# Shaping a nanobody against acylphosphatase

A tryptophan on a beta strand is the landmark of the site we are looking at today. Around it lie further strands and their connecting loops, which mix greasy side chains with acidic and polar ones. The protein is a eukaryotic acylphosphatase, and our binder was a nanobody.

The target sequence: MAARKALMSVDYEVFGRVQGVFFRKYTWKKALELKLVGWVKNTKKNTVVGQVQGEKSNVERMKEWLTRTGSPSSRIERCVFSNEINIPTLNFKSFEIVRK

The starting nanobody: EVQLLESGGGLVQPGGSLRLSCAASGRTFSTYNMGWFRQAPGKGREFVATINVNGNSTYYGDSVKGRFTISRDNSKNTAYLQMNSLRAEDTAVYYCAAVSPRFGFTALPSAYEYWGQGTQVTVSS

Predicted structure:
């Protein structure tokens, strides 16, 4: 059996033109591609927030995507990461788009 | 639907301790994860700590890890923040907040649905 890789959790908030541009849908697609779990939500202050959990290398790739890429029609001005910690087990079974 | 009221703030010397309380009224306290945030003048709200509905999982911001302890007593509808080894940089208004467990543990103020009015903590010699 291969050794287990470190699991990481990170919260994020993305600023810019990130609502009304399918940002949550593309975040969900990218999370699935990188085998990450967690959630993503629009806020009333026009940001996108969420949490991703998974293998450290894939979480780092997700952080890069959230900072530099986003959805095709988005324009990311700033992305803030917080609560970046190692975790023993995943806290979610899937990645969810939170619509409320 | 949930009203939160912080208490226990005040003036304390560096190295001292304070215990903050967050009394909940309204809907069922035991169905929410609880968090503490703080805001110093001119800064945004900084994550301090969070605790799950059962009280058996906690997470802390890096600046308070090892010094602060979050707890809860669901029978009293109250969350607590024990603050030890206080420093001048801990001076802030401290807020308690409630969030649906569907968001797991989160340090994002934007995820928290209900907020208290805050209690001032001042650490000064």
């Amino acid at each position: 059996m291969a050794a287990r890789k470190a699991l990481m959790s990170v919260d994020y908030e993305v600023f810019g033109r990130v609502q009304g541009v399918f940002f949550r849908k593309y975040t969900w697609k990218k999370a699935l591609e990188l085998k990450l779990v967690g959630w993503v939500k629009n806020t009333k202050k026009n940001t996108v927030v969420g949490q991703v959990q998974g293998e450290k290398s894939n979480v780092e790739r997700m952080k890069e995507w959230l900072t530099r890429t986003g959805s095709p029609s988005s324009r990311i001005e700033r992305c803030v990461f917080s609560n970046e910690i190692n975790i023993p087990t995943l806290n979610f079974k899937s990645f969810e788009i939170v619509r409320k | 639907e949930v009203q939160l009221l912080e208490s226990g703030g005040g003036l304390v010397q560096p190295g001292g301790s304070l215990r903050l309380s967050c009394a909940a009224s309204g809907r069922t306290f035991s169905t929410y994860n609880m968090g503490w945030f703080r805001q110093a003048p001119g800064k945004g709200r900084e994550f301090v700590a969070t605790i799950n509905v059962n009280g058996n999982s906690t997470y802390y911001g890096d600046s308070v890890k090892g010094r602060f302890t979050i707890s809860r007593d669901n029978s009293k509808n109250t969350a607590y923040l024990q603050m030890n080894s206080l420093r001048a940089e801990d001076t802030a208004v401290y807020y308690c907040a409630a969030v649906s467990p569907r968001f797991g543990f989160t340090a994002l103020p934007s995820a928290y649905e209900y907020w208290g009015q805050g209690t001032q903590v001042t650490v000064s010699s």

All the structures and effects you will meet came from a predictive model rather than an experiment, and real binding may differ. Nanobody residues are numbered sequentially along the chain, not by an antibody scheme.

At the outset, the nanobody's CDR3 loop made nearly all the contacts, with help from Tyr59 in CDR2. Each variant was built on, and compared with, the best design so far, which I'll call the working design.

## F105L

F105L was predicted to strongly disfavor complex formation. The nanobody's Phe105 had hydrogen-bonded to target Gln51 through its backbone, and with leucine there, no reliable pose emerged. Leucine has the same backbone, so that contact doesn't explain the loss.

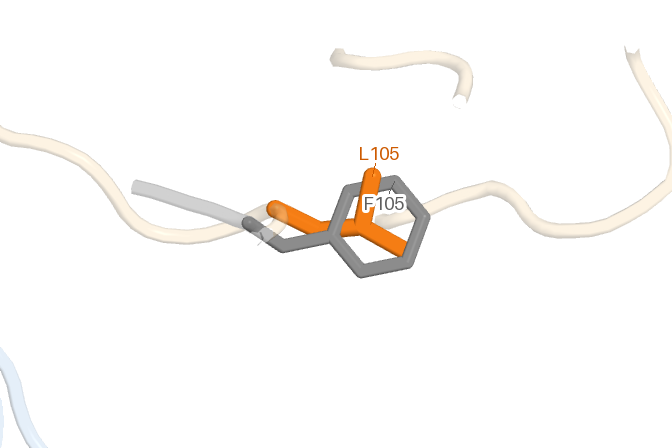
F105L laid onto the earlier pose, with the old side chain gray and the new one orange; target residues, blue in other close-ups, are too distant to appear. Only one of the repeated predictions is pictured each time, with dashes for its possible hydrogen bonds; the text counts only contacts that most of the models share.

## L108F

Seemingly, the L108F variant's predicted affinity was far below the working design's. The nanobody's Leu108 had nestled against target Asp11, Tyr12, Val49 and Gly50, whereas the phenylalanine variant could not be placed with confidence. A rigid ring may be too large for that spot.

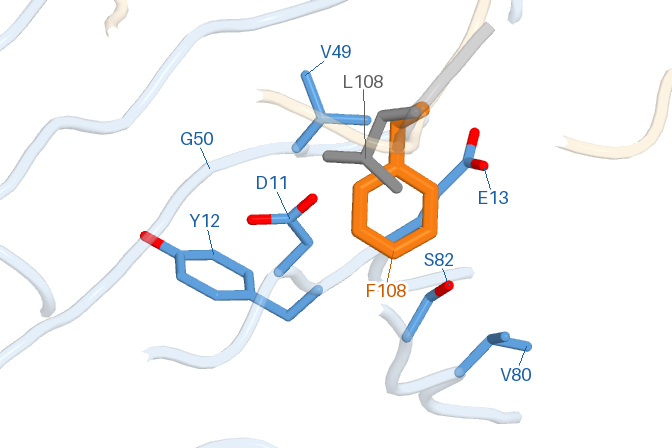
L108F with target Asp11, Tyr12, Val49, Gly50 and their neighbors.

## T106V

With T106V, the nanobody was expected to bind more readily. Its Thr106 had hydrogen-bonded to target Asp11, while valine only grazed Asp11, Trp39 and Gln51. Binder Ser110 also lost its packing against target Thr43.

So why a gain? The contacts don't say, but valine swaps a hydroxyl for a methyl, which may be easier to bury near a tryptophan. We carried T106V forward.

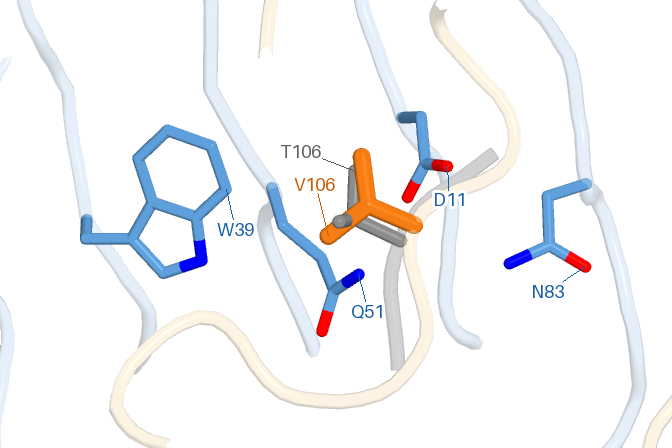
T106V with target Asp11, Trp39, Gln51 and Asn83.

## F103G

F103G greatly weakened predicted binding. The nanobody's Phe103 had lain against target Trp39 and Val98, with a backbone hydrogen bond to Trp39. Glycine left no credible pose, presumably because it removed the hydrophobic cover and loosened the loop.

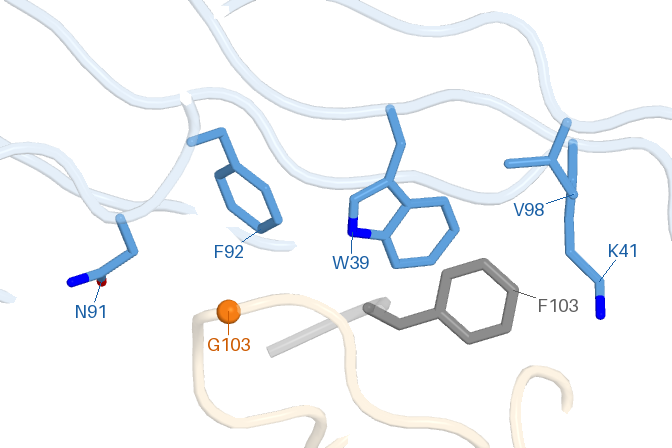
F103G laid onto the earlier pose, with target Trp39, Lys41, Phe92 and Val98.

## F103L

Following F103L, the modelled complex was more stable. Leucine kept both the backbone bond to target Trp39 and the packing against Trp39 and Val98. The contacts alone don't account for the gain, though a smaller, more flexible hydrophobe may settle in more comfortably. F103L joined the working design.

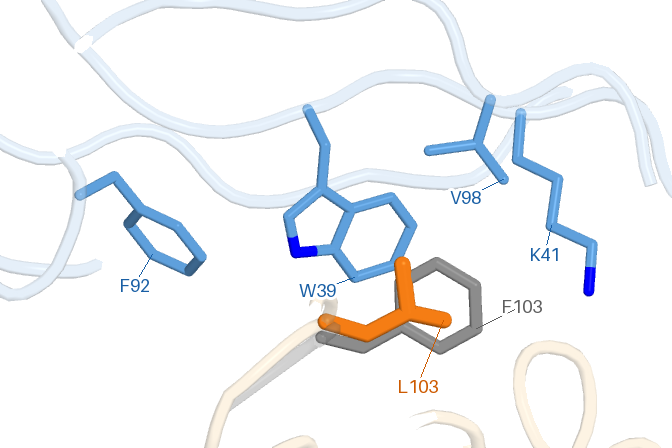
F103L with target Trp39, Lys41, Phe92 and Val98.

## L103P + A111L

As a variant of the working design, L103P + A111L was a far weaker predicted binder. Before, binder Leu103 had engaged target Trp39 and Val98, and binder Ala111 had brushed Trp39, Lys41 and Val49. Afterward, the pose was uncertain. Proline restricts the backbone and leucine adds bulk, but this pair could not tell us which mattered.

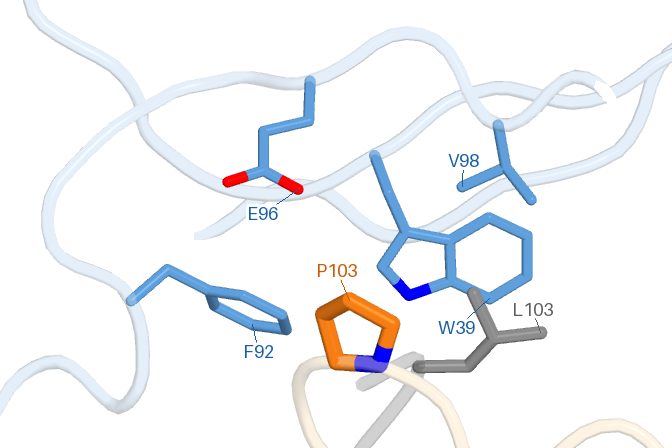
The L103P mutation with target Trp39, Phe92, Glu96 and Val98.

## L108I

L108I likely left complex formation about the same, according to the model. Isoleucine still rested on target Asp11 and Tyr12, and traded Val49 for Glu13. The site apparently accepted either aliphatic side chain of this size, and we kept leucine.

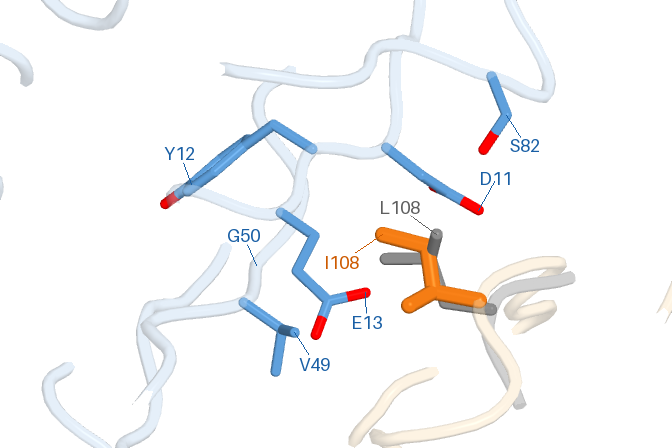
L108I with target Asp11, Tyr12, Glu13, Val49 and their neighbors.

## L103V + S110N

The L103V + S110N variant's computed affinity was far lower. Valine held on to target Trp39 but no longer reached Val98. The nanobody's Ser110 was by now hydrogen-bonded to target Glu13, and asparagine kept that bond while pressing against Glu13, Thr43 and Lys45. Binder Leu108 also gained contact with Glu13, and binder Ala111 a backbone bond to target Lys41.

Notice that extra contacts did not make a better design. The shorter reach at 103 or crowding at 110 could have been responsible.

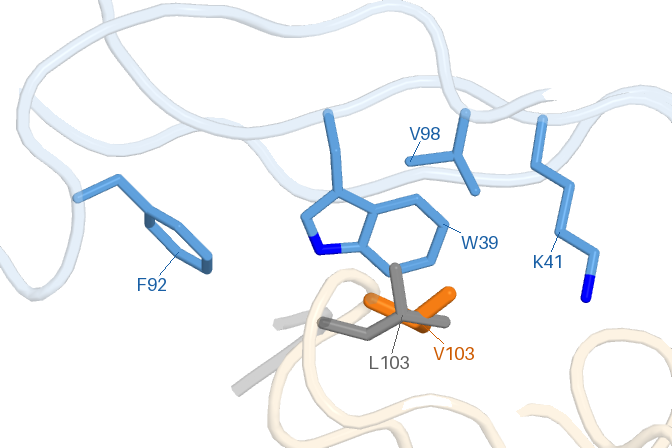
The L103V mutation with target Trp39, Lys41, Phe92 and Val98.

## S110L

Carrying S110L, the nanobody was expected to bind less readily. Leucine leaned on target Thr43 and Lys45 but gave up serine's hydrogen bond to Glu13, and binder Leu108 lost its contact with target Tyr12. This polar patch seems better served by a small hydrogen-bond donor.

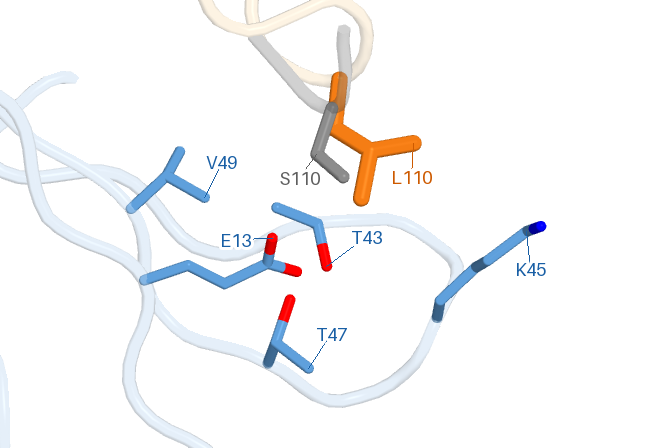
S110L with target Glu13, Thr43, Lys45, Thr47 and Val49.

## A111L

A111L on its own sharply weakened predicted binding. The nanobody's alanine had only skimmed target Trp39, Lys41 and Val49, yet leucine left no dependable pose. A light contact need not mean spare room. This mutation could also have been enough to sink the earlier pair with L103P.

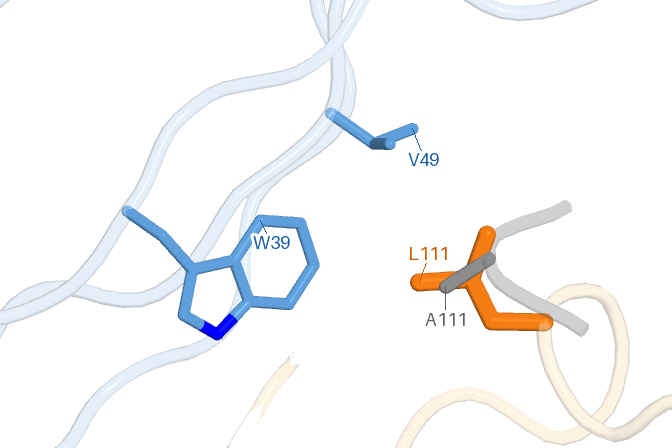
A111L with target Trp39 and Val49.

## G104L

Following G104L, the modelled complex was much less stable. Binder Gly104 had just grazed target Phe92, and the leucine variant found no convincing placement. The loop may need glycine's backbone freedom here, or may simply lack space for a side chain.

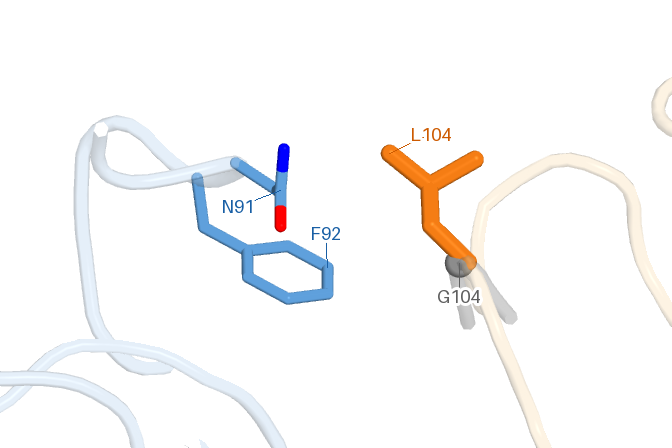
G104L with target Asn91 and Phe92.

## Y59Q + A107S

Relative to the working design, Y59Q + A107S was a stronger predicted binder. In CDR2, glutamine kept tyrosine's hydrogen bond to target Asn83 but shed its packing against Asn83 and Ile85. In CDR3, serine preserved alanine's backbone bond to target Asp11 and its contact with Asn83, and added hydrogen bonds to Asp11 and Ser82.

A small hydroxyl suits such polar neighbors, though this variant could not divide the credit. We carried both mutations forward.

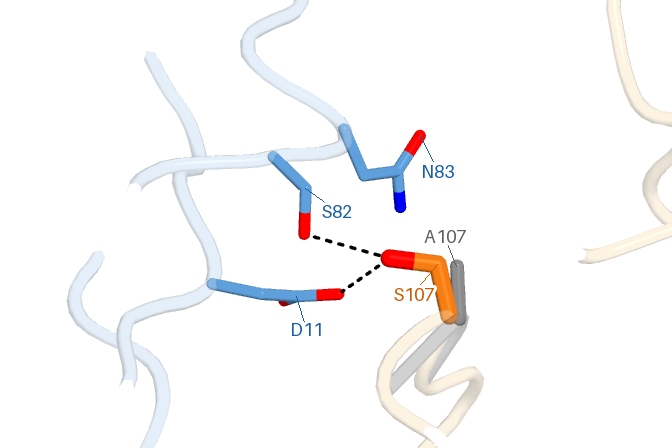
The A107S mutation with target Asp11, Ser82 and Asn83.

## F105L, in the updated working design

This time, F105L was predicted to favor complex formation. The backbone bond to target Gln51 stayed, and the changes appeared elsewhere. Binder Gln59 picked up target Ile85, binder Arg102 regained a salt bridge to target Glu96 seen in the starting design, and binder Leu108 reached target Ser82.

The same mutation had been very costly at the start. Since then, positions 59, 103, 106 and 107 had changed, and perhaps the altered loop could now settle differently around leucine. We kept F105L.

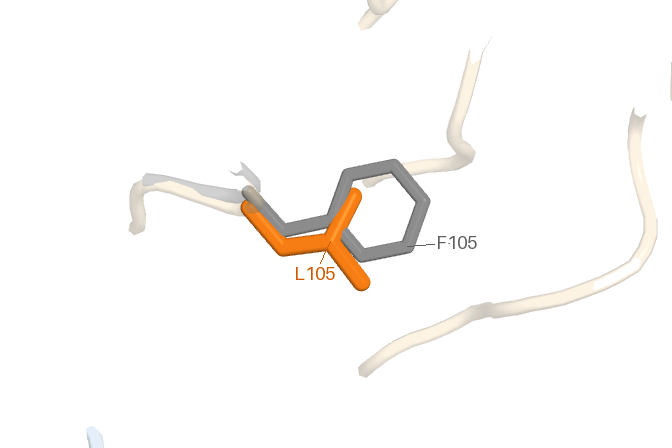
F105L, with no target residue near enough to be drawn.

## S107Y

Seemingly, S107Y left the predicted affinity far below the working design's. The nanobody's serine had bonded to target Asp11 and Ser82 while resting against Asn83, and tyrosine gave no trustworthy pose. It too has a hydroxyl, but on a ring probably too big for this niche.

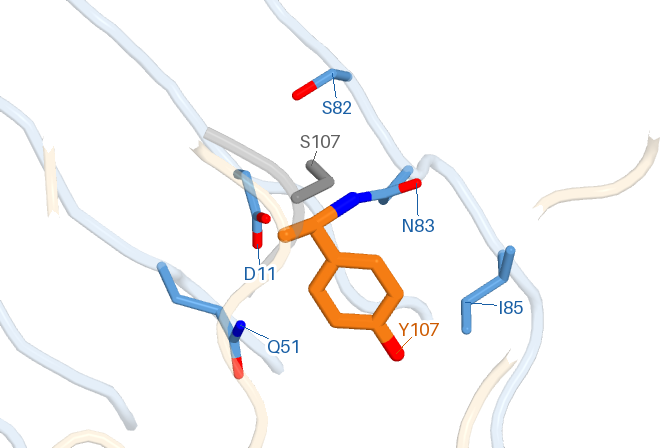
S107Y with target Asp11, Gln51, Ser82, Asn83 and Ile85.

## S110Y + A111M

With S110Y + A111M, the nanobody was expected to bind far less readily. Its Ser110 had bonded to target Glu13 and its Ala111 had lightly touched Trp39; with both enlarged, the model could not settle on a pose. Either might be responsible, since leucine had been unfavorable at each position.

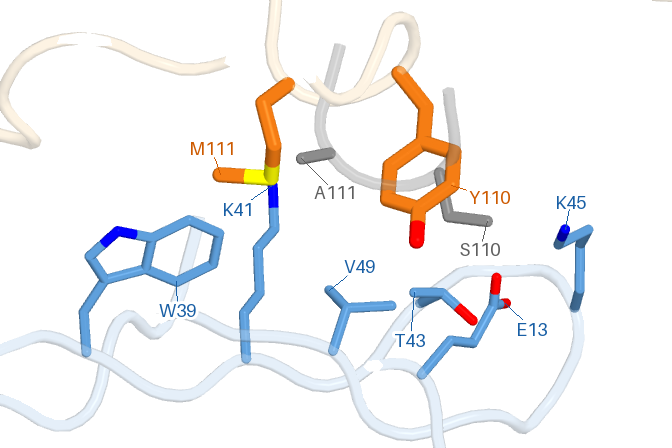
S110Y + A111M with target Glu13, Trp39, Lys41, Thr43, Lys45 and Val49.

## Q59Y + L103Y

Q59Y + L103Y weakened predicted binding by a wide margin. Tyrosine at 59 lay against target Asn83 and Ile85, but without glutamine's hydrogen bond. Tyrosine at 103 kept leucine's contacts and added target Lys41, while binder Leu108 lost target Ser82. The larger rings may have nudged the nanobody out of position, although neither can be blamed alone.

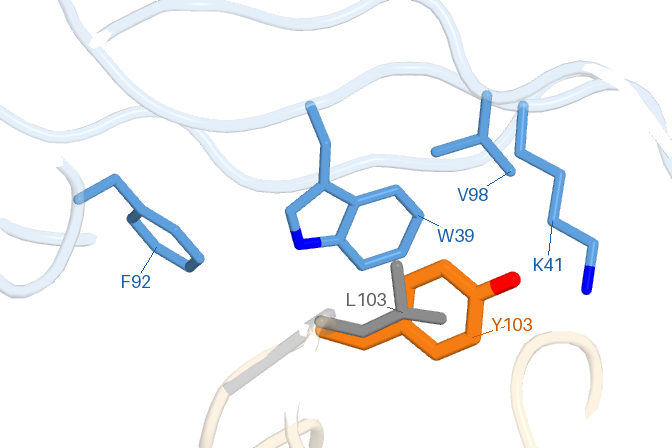
The L103Y mutation with target Trp39, Lys41, Phe92 and Val98.

## R102L + V106T

Following R102L + V106T, the modelled complex was less stable. Leucine at 102 gave up the salt bridge to target Glu96 and only brushed Trp39 and Phe92. Threonine at 106 made glancing contacts with Asp11, Trp39 and Gln51, where valine had by now packed against Trp39. Binder Leu108 again lost target Ser82. The drop fits the earlier preference for valine, but the change at 102 may have contributed.

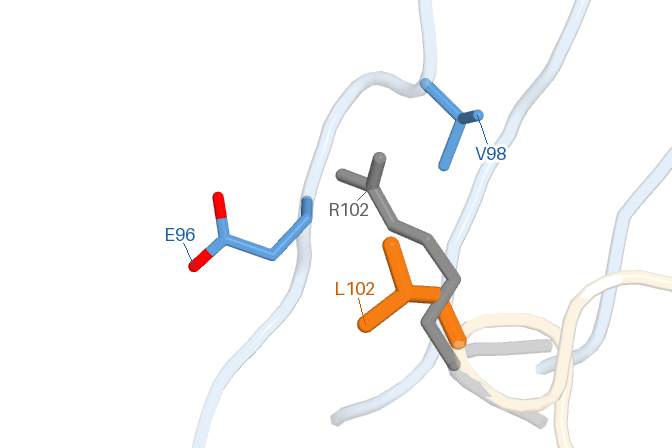
The R102L mutation with target Glu96 and Val98.

## R102N

As a variant of the working design, R102N was predicted to be about as effective a binder. Asparagine also lost the salt bridge to target Glu96, making only faint contact with Trp39 and Phe92. That bridge apparently added little, which points toward V106T in the previous pair without clearing leucine at 102. Arginine stayed.

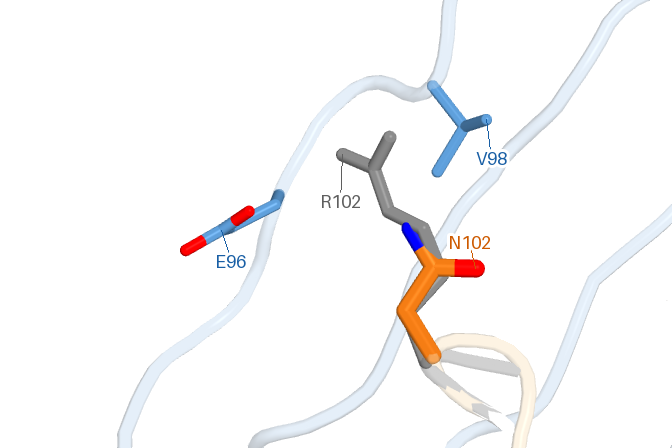
R102N with target Glu96 and Val98.

## S107A

S107A was predicted to disfavor complex formation. Alanine retained the backbone bond to target Asp11 and the contact with Asn83, but lost the side-chain bonds to Asp11 and Ser82. Binder Leu108 slipped from Ser82 as well. Here we had serine's contribution in isolation, and its hydroxyl did appear to matter. We kept the serine.

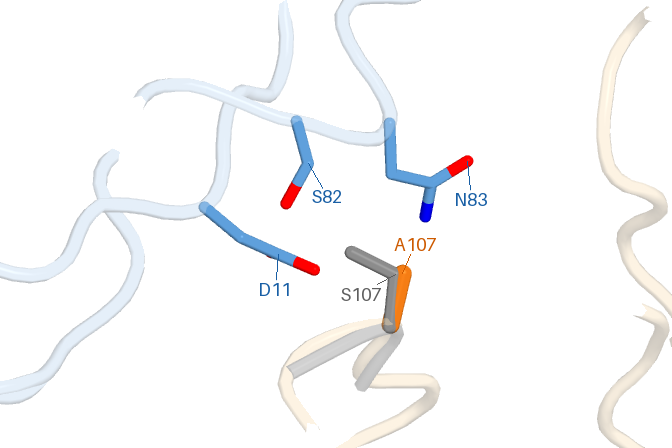
S107A with target Asp11, Ser82 and Asn83.

## What this target wants

The best design overall was Y59Q + F103L + F105L + T106V + A107S. Its predicted binding was far better than the starting nanobody's, and its interface was modelled with confidence.

The final sequence: EVQLLESGGGLVQPGGSLRLSCAASGRTFSTYNMGWFRQAPGKGREFVATINVNGNSTQYGDSVKGRFTISRDNSKNTAYLQMNSLRAEDTAVYYCAAVSPRLGLVSLPSAYEYWGQGTQVTVSS

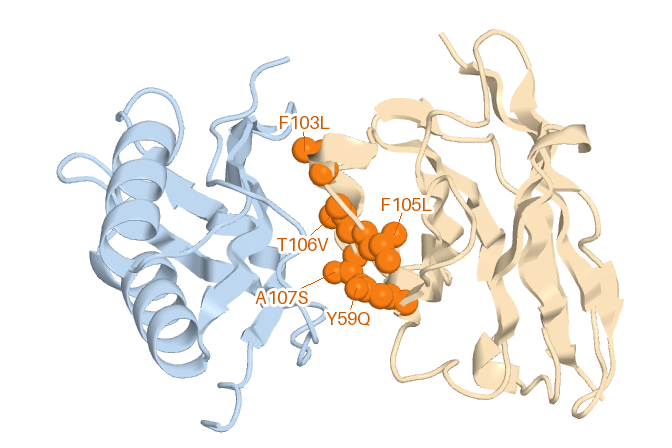
The whole final complex, with the target pale blue, the nanobody pale orange and the mutated side chains as orange spheres.

So what should you take away? The predictions favored medium-sized aliphatic side chains at the nanobody's hydrophobic contacts: leucine at 103 across target Trp39 and Val98, valine at 106 beside Trp39, and leucine or isoleucine at 108 over Asp11 and Tyr12. Backbone hydrogen bonds from binder positions 103, 105 and 107 tied the loop to target Trp39, Gln51 and Asp11.

At the polar contacts, they favored serine, at 107 for target Asp11 and Ser82 and at 110 for Glu13. Binder Gln59 bonded to target Asn83, though its benefit was never isolated. The salt bridge from binder Arg102 looked dispensable, and leucine at 105 helped only once other positions had changed.

Finally, the predictions argued against stripping the side chain from binder position 103, putting rings at 107 or 108, and adding bulk at Gly104, Ser110 or Ala111. They favored a compact CDR3 that fitted closely, even over variants that touched more of the target.